# Substitutions in a nanobody against a Thoeris anti-defense 2-like protein

The target is a Thoeris anti-defense 2-like domain-containing protein, and the sequence used here may be just one domain of it. Its site combines a helical surface with nearby loops, mixing aromatic and aliphatic side chains with polar and charged ones.

Target sequence: MKKYIGTKEVSATPAWRIDGKVYPKDGPVPRSMNREDGYKVVYEDGYESWSPKDVFEKAYKIADTFLDRLHIEQKDVMSKYHACDAFINSDKFREIVKDDYAAFLLSFQRELLWYYMGTLSNRVALAQQINCSDFFTYKLISIAIHAMNLGYAVRRSHWGNKNLVVIKQVPAHIEGDIIPKMQSLSNQAKDLIGNGKNCIDYKDQCLLYNRETGEATSWNPSTEDLFAKDWRIVFE

The binder is a 116-residue nanobody (VHH).

Starting sequence: QLQLVESGGGLVQAGGSMRLSCAASGTIYDYFVGWHRQAPGKQRELVAKIFFQGTDYDDSVKGRFTISRDNTKNTVYLQMNSLKVEDTAVYYCAALSLDYNIKLYWGQGTQVTVSS

Co-folded model of the target and the binder:
């Protein structure tokens, strides 16, 4: 016997079954004390059936809206996270998974499921006007770096100056005809560049930017910054 | 309708310990449960959370606070050690359900006062 999972989508509406006939609840319904609660079910090929309420609700989840589908995915990811986390924390984990790379992949998979579950949960909560972001805040420098690559500013929560942010300065090419007009270089530096490639290819870097003063300086993470757990994204 | 009731707050000297309890009216095993605090004039902040076997803490309390749960009693605990005056706040228990629609439940809060 092999295991299978059903993949059918159906249309359905709440309906009574009375004396073998199906009556949708939103239409005319005969009076009866012997009515069965359930669903009128319509399959993709147009075949119609009726299913008892408990049977149908165990087999199907509503997927009428984008939010419904987002919630189904969120629940599925949460279940997978739980199973993955339970296995990793069990005595069986390294007994069964002896290869170090395989163990890393499974541990990393749990981390990916965590962030995906949190992201989906915040999206559902936003649609419901519920703030659950405190449960799923992104605090690690790895996430801050990713946010900077997406064009967002980041900071440490405990920085006393609330105007300080780190931003990524993306690569830029400066043509030779612009160099004489630049105010950031001495004439001697401009001459040296002009006698070389006669262009400037700036690589990406990080800037520490003060939103109040406009001051920008080069920024590199300290060891403390690398392992900090108070990174956040600035959206203002 | 899930109900959350906090208890265990009160007055404590700096350096002391205190244990808060959050009793739920039903099972919360698959809920995210968090302890939040709100000091006077400040925004409410999450200080500890638990989901299944995973725990996480704000840096300001890491190493001093421990969140745990007893699923047979539907209760989540916050053990607070080496308390500081800065820990003075109203502490709230919150439970987040991800089943179908998201549901977020809050307790009424319990006052913790740390005196110097």
């Amino acid at each position: 016997m092999k295991k299978y999972i059903g993949t059918k989508e159906v249309s359905a509406t709440p309906a009574w079954r009375i004396d073998g006939k199906v009556y949708p609840k939103d239409g005319p319904v005969p009076r009866s004390m012997n009515r069965e609660d359930g669903y009128k079910v319509v399959y993709e090929d147009g075949y119609e059936s009726w299913s008892p309420k408990d049977v149908f609700e165990k087999a199907y989840k509503i997927a009428d809206t984008f939010l419904d589908r987002l919630h189904i995915e969120q629940k599925d990811v949460m279940s997978k996270y739980h199973a993955c986390d339970a296995f990793i924390n069990s005595d069986k984990f390294r007994e069964i998974v002896k290869d170090d790379y395989a163990a890393f992949l499974l541990s990393f998979q749990r981390e990916l499921l965590w962030y995906y579950m949190g992201t989906l949960s915040n999206r559902v909560a936003l649609a419901q006007q519920i703030n659950c972001s405190d449960f799923f805040t992104y605090k690690l420098i790895s996430i801050a770096i990713h946010a900077m690559n997406l064009g967002y500013a980041v900071r440490r929560s405990h920085w006393g100056n609330k105007n300080l942010v780190v931003i990524k300065q993306v690569p830029a090419h400066i043509e030779g005809d612009i160099i004489p007009k630049m105010q950031s270089l001495s004439n001697q530096a401009k001459d040296l560049i002009g006698n070389g490639k006669n262009c400037i290819d700036y690589k990406d870097q990080c800037l520490l930017y003060n939103r109040e003063t406009g001051e920008a300086t080069s920024w590199n993470p300290s060891t403390e910054d690398l392992f900090a757990k108070d990174w956040r994204i600035v959206f203002e | 309708q899930l109900q959350l009731v906090e208890s265990g707050g009160g007055l404590v000297q700096a350096g002391g310990s205190m244990r808060l309890s959050c009793a739920a009216s039903g099972t919360i095993y698959d809920y995210f449960v968090g302890w939040h605090r709100q000091a006077p004039g400040k925004q409410r902040e999450l200080v500890a959370k638990i989901f299944f076997q995973g725990t996480d803490y704000d840096d300001s309390v890491k190493g001093r606070f421990t969140i745990s749960r007893d699923n047979t009693k539907n209760t989540v605990y916050l053990q607070m050690n080496s308390l500081k005056v800065e820990d003075t706040a109203v502490y709230y228990c919150a439970a987040l359900s991800l089943d179908y629609n998201i549901k977020l439940y809050w307790g009424q809060g319990t006052q913790v006062t740390v005196s110097s």

Residues are numbered sequentially along each chain, not by an antibody scheme. All structures and binding effects described here are computed, and none has been measured. Each variant is compared with its parent, the best design so far.

## 1. Ala94Tyr

Binder Ala94, in CDR3, rests against Phe135 in a target loop. What happens when its methyl group gives way to a tyrosine side chain?

Result: The variant ranks worse and is set aside. It cannot be placed reliably on the target, perhaps because there is too little room for a ring beside Phe135.

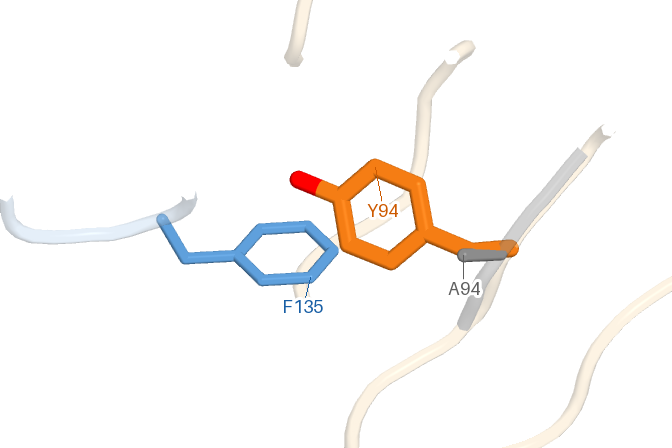
Ala94Tyr laid onto the parent's pose, with the old side chain gray, the new one orange and target Phe135 blue. Here and below, any dashes link polar atoms that lie close in one sampled model; some don't hold up in repeat predictions, and the text doesn't count them.

## 2. Tyr29Val

In CDR1, binder Tyr29 only grazes target His82. How does the smaller valine compare?

Result: The ranking is about the same, and the parent stays. Val29 makes no lasting target contact, which suggests that the ring contributes little in this parent.

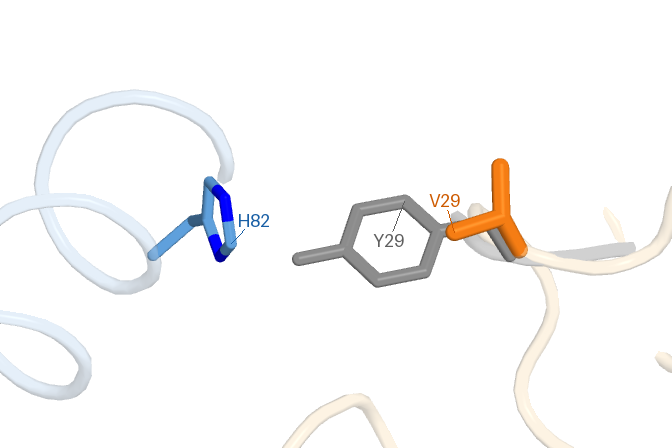
Tyr29Val beside target His82.

## 3. Ile102Ala

Binder Ile102, in CDR3, lies against target Ser121, Val124, Ala125 and Ile130, while its backbone hydrogen-bonds to Gln128. What does trimming it to alanine do?

Result: The calculation strongly disfavors the variant, so isoleucine stays. No dependable binding mode emerges. A methyl group probably cannot cover the largely nonpolar patch that the branched side chain fills.

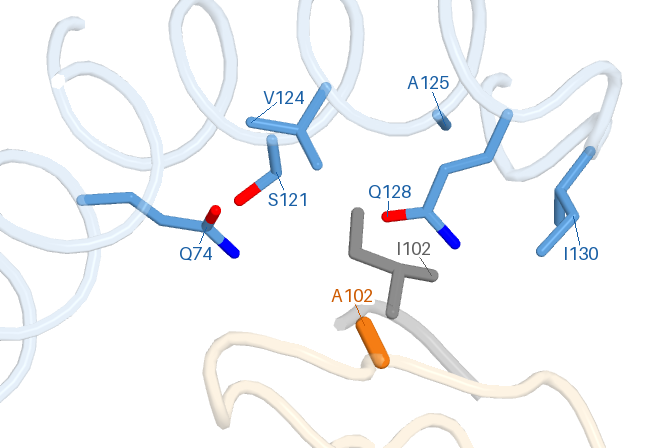
Ile102Ala laid onto the parent's pose, with target Ser121, Val124, Ala125, Gln128 and Ile130.

## 4. Leu96Phe

The binder's CDR3 sets Leu96 among target Cys132, Phe135 and Phe136. How does phenylalanine fare in this aromatic company?

Result: It is predicted to destabilize the complex greatly and is dropped. The binder's placement becomes uncertain. Both residues are hydrophobic, so the larger, rigid shape is the likely problem.

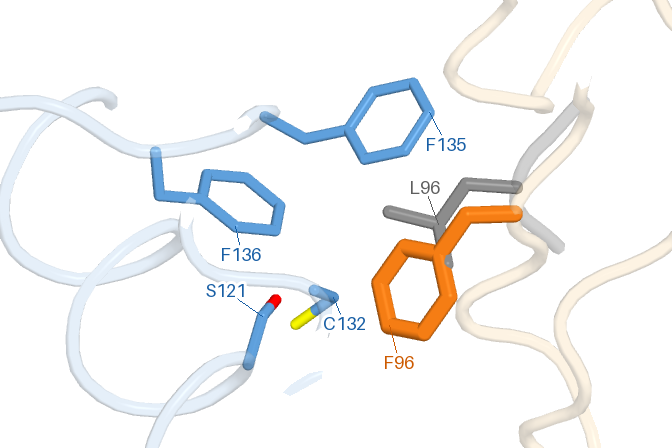
Leu96Phe with target Ser121, Cys132, Phe135 and Phe136.

## 5. Gly34Arg

Binder Gly34, in CDR1, makes marginal contact with target Phe135, next to the acidic Asp134. What does a positively charged arginine bring?

Result: The substitution is expected to hurt, and glycine remains. The model finds no convincing arrangement, possibly because a long, charged chain crowds the space that Phe135 occupies.

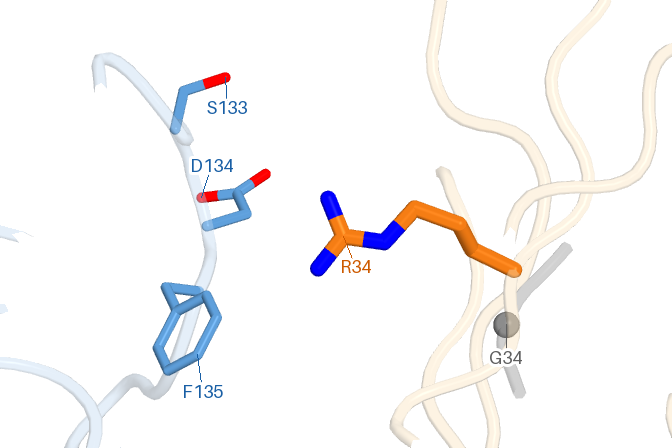
Gly34Arg near target Ser133, Asp134 and Phe135.

## 6. Val33Glu

The neighboring CDR1 residue, Val33, also just brushes target Phe135. What follows if it becomes glutamate?

Result: The variant ranks far worse and is discarded, with no trustworthy model of the complex. So light a contact does not explain so large an effect. Valine may support the nanobody's own fold, which a charge could disturb.

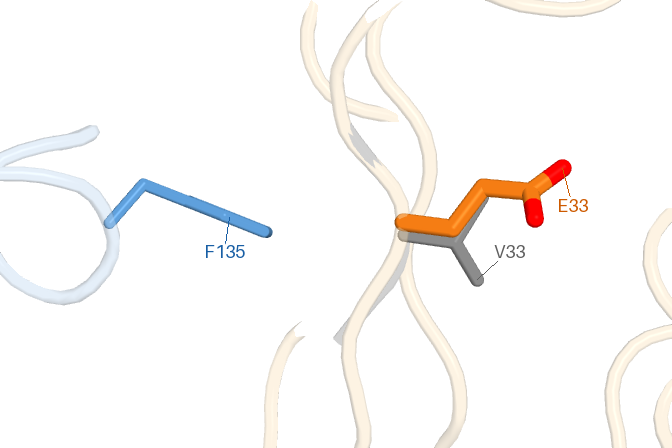
Val33Glu laid onto the parent's pose, near target Phe135.

## 7. Phe32Tyr

Binder Phe32, in CDR1, nestles among target Trp114, Met117, Phe135 and Phe136. What difference does tyrosine's added hydroxyl make?

Result: Tyrosine is strongly disfavored by the calculation and is not kept. Its contacts cannot be assigned with confidence, but the hydroxyl plausibly lacks both room and a hydrogen-bond partner in this nonpolar pocket.

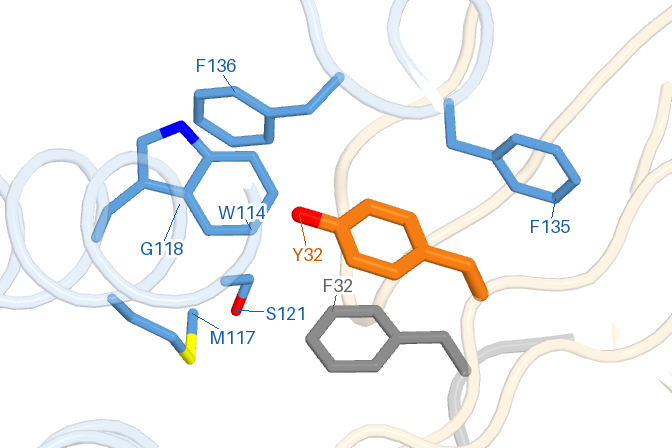
Phe32Tyr with target Trp114, Met117, Gly118, Ser121, Phe135 and Phe136.

## 8. Phe32Asn

The parent still has Phe32 against target Trp114, Met117, Phe135 and Phe136. How does a small, polar asparagine perform there?

Result: It ranks worse, leaving the parent unchanged. The complex is again poorly defined. An amide probably underfills the pocket and, like the hydroxyl, brings polarity into hydrophobic surroundings.

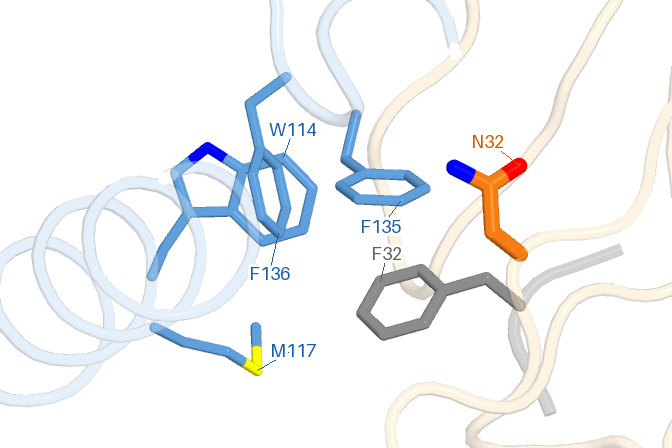
Phe32Asn with target Trp114, Met117, Phe135 and Phe136.

## 9. Asp58Tyr

In CDR2, binder Asp58 scarcely reaches target Lys139. What comes of exchanging its charge for a tyrosine ring?

Result: The calculation is essentially indifferent, so aspartate stays. Tyr58 has no persistent target contact, while binder Asp56 gains a salt bridge with Lys139, which may offset any lost attraction.

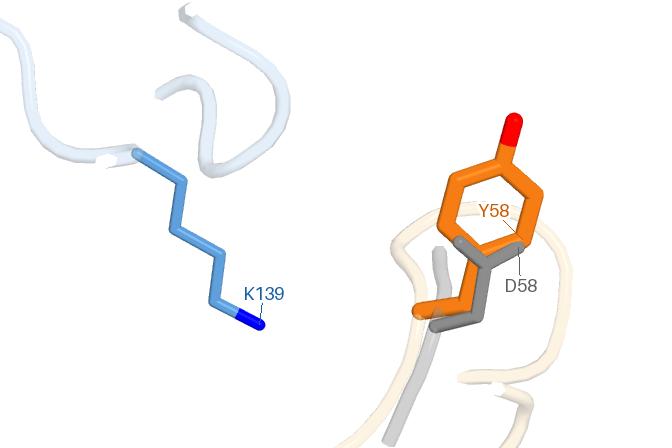
Asp58Tyr near target Lys139.

## 10. Leu98Lys

Binder Leu98, in CDR3, leans on Met78 and Ser121 in the target's helices. How does a flexible, charged lysine compare?

Result: Lysine is expected to hurt considerably and is rejected. No reliable binding geometry is found. A likely cause is the cost of stripping water from a charge with no acidic partner among those contacts.

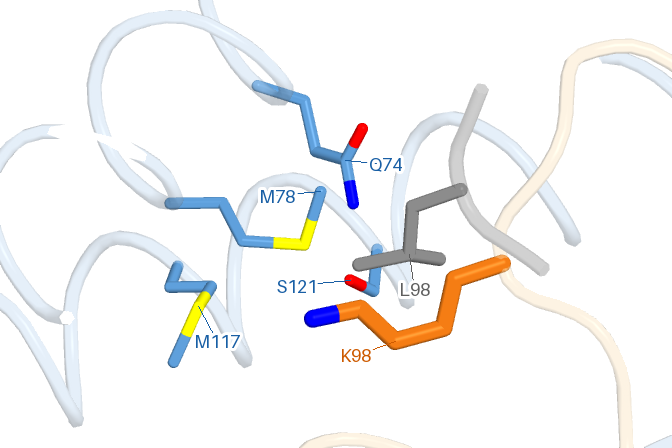
Leu98Lys with target Gln74, Met78, Met117 and Ser121.

## 11. Tyr100Thr

Binder Tyr100, in CDR3, touches target Lys61 and His71, and its backbone hydrogen-bonds to His71. What happens when threonine takes its place?

Result: The variant ranks about level with the parent, which is retained. Thr100 keeps the backbone hydrogen bond but loses the ring's packing, and binder Leu98 loses contact with target Ser121. The ring appears dispensable.

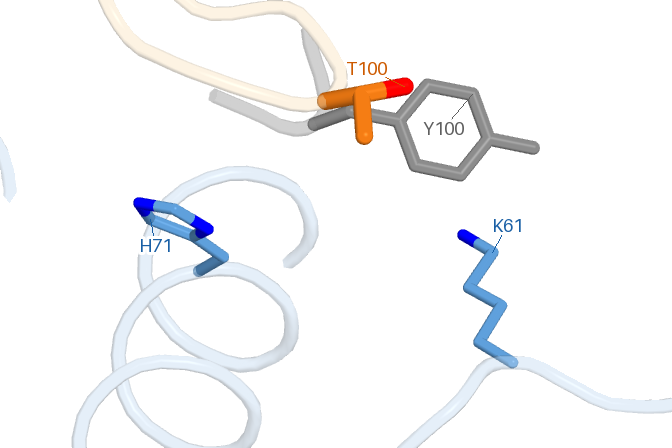
Tyr100Thr beside target Lys61 and His71.

## 12. Phe32Arg

Arginine can stack against aromatic rings. What does it do in place of binder Phe32, amid target Trp114, Met117, Phe135 and Phe136?

Result: It is predicted to destabilize the complex, and phenylalanine stays. The binding mode is unresolved. Taken together, tyrosine, asparagine and arginine suggest that this pocket prefers a wholly nonpolar side chain.

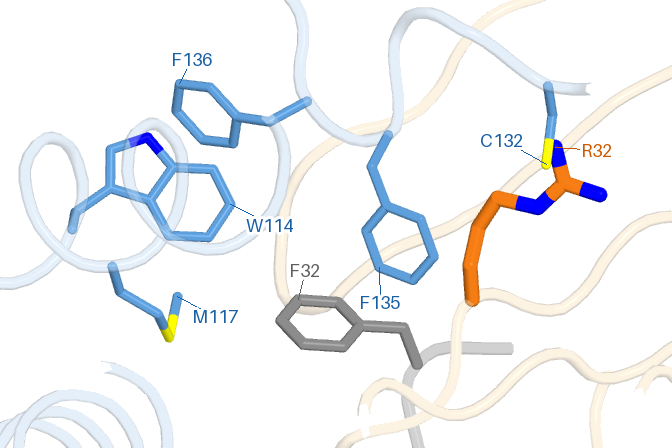
Phe32Arg with target Trp114, Met117, Cys132, Phe135 and Phe136.

## 13. Gly54Ser

Binder Gly54, in CDR2, makes glancing contact with target Asp85. What is the effect of adding serine's short, polar side chain?

Result: The variant is favored by the calculation and becomes the parent. Ser54 hydrogen-bonds to target Tyr81, while binder Ile102 loses its contact with target Ile130. The new bond may account for the gain, as may reduced flexibility in the loop.

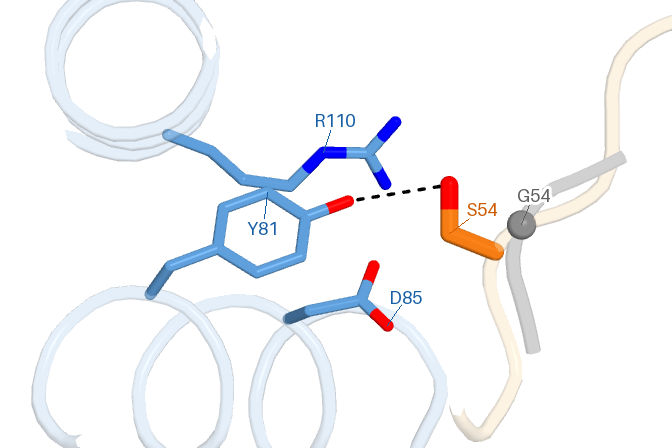
Gly54Ser with target Tyr81, Asp85 and Arg110.

## 14. Gln53Leu

In the parent carrying Ser54, the adjacent CDR2 residue Gln53 skims target Asp85, Ala86 and Asn89. How does a nonpolar leucine fare?

Result: It ranks worse, so glutamine remains. Leu53 sits against Asn89, but the bond from binder Ser54 to target Tyr81 disappears, as does the packing of binder Lys49 against target Trp114. Leucine may suit this mostly polar patch poorly and shift the loop.

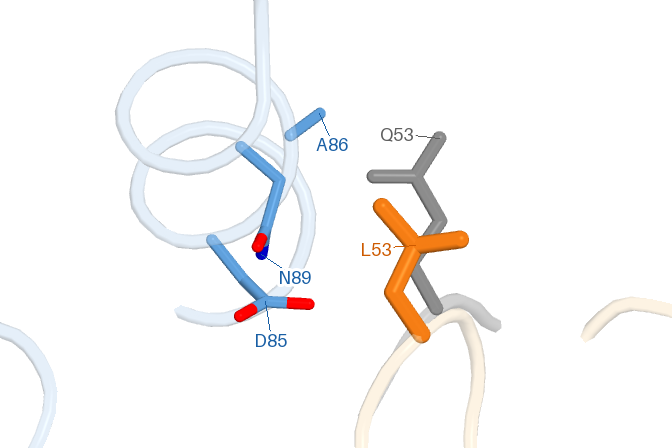
Gln53Leu near target Asp85, Ala86 and Asn89.

## 15. Phe51Leu

Binder Phe51, in CDR2, presses against target Met78, Tyr81 and Met117. What happens with leucine, which is smaller but still hydrophobic?

Result: The substitution is expected to help and is carried forward. Leu51 contacts target Trp114 and Met117, binder Phe52 takes over Met78 and Tyr81, and binder Lys49 gains a hydrogen bond to the backbone of target Asp134. In exchange, binder Phe32 leaves Met117, Lys49 leaves Trp114, and Ser54 loses its bond to Tyr81. The smaller side chain may let CDR2 settle more comfortably against the helices.

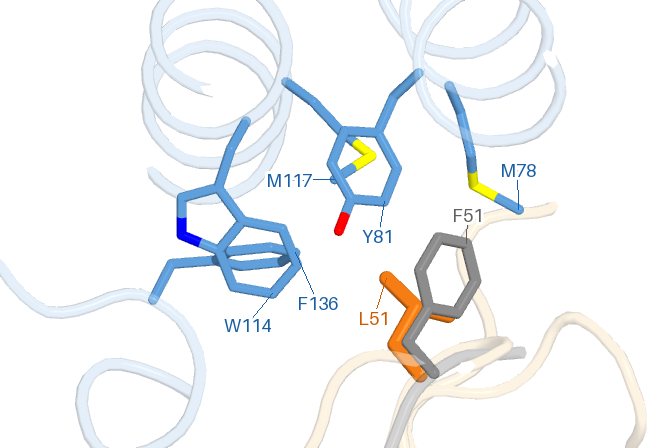
Phe51Leu with target Met78, Tyr81, Trp114, Met117 and Phe136.

## The best design and what the target wants

The best design carries Gly54Ser and Phe51Leu. It ranks far better than the start, and its interface is predicted with moderate confidence.

Final sequence: QLQLVESGGGLVQAGGSMRLSCAASGTIYDYFVGWHRQAPGKQRELVAKILFQSTDYDDSVKGRFTISRDNTKNTVYLQMNSLKVEDTAVYYCAALSLDYNIKLYWGQGTQVTVSS

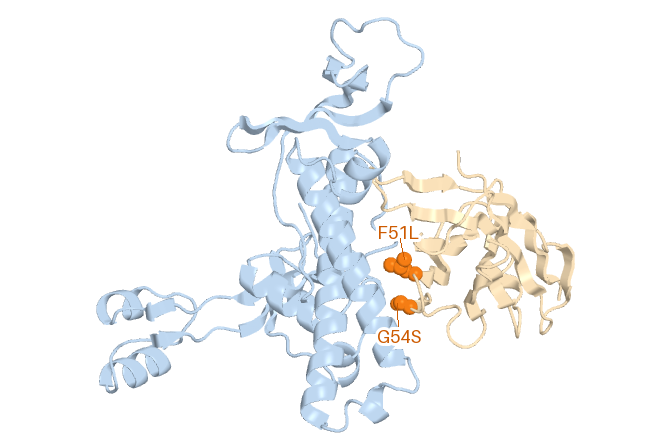
The final complex, with the target pale blue, the binder pale orange and the side chains from Gly54Ser and Phe51Leu as orange spheres.

The predictions favor a closely fitted hydrophobic center: binder Phe32 against target Trp114, Phe135 and Phe136, Leu96 against Cys132 and Phe135, Leu98 against Met78 and Phe136, and Ile102 on the patch around Val124. In CDR2 they prefer leucine to phenylalanine at 51, glutamine to leucine at 53, and serine to glycine at 54. In the final model, Gln53 hydrogen-bonds to target Asn89 and Ser54 lies against target Trp114.

Binder positions 29, 58 and 100 tolerate the substitutions tried, without gain. The predictions argue against polar or charged groups at 32, charge at 33 or 98, large side chains at 34 or 94, a ring at 96, and shortening Ile102.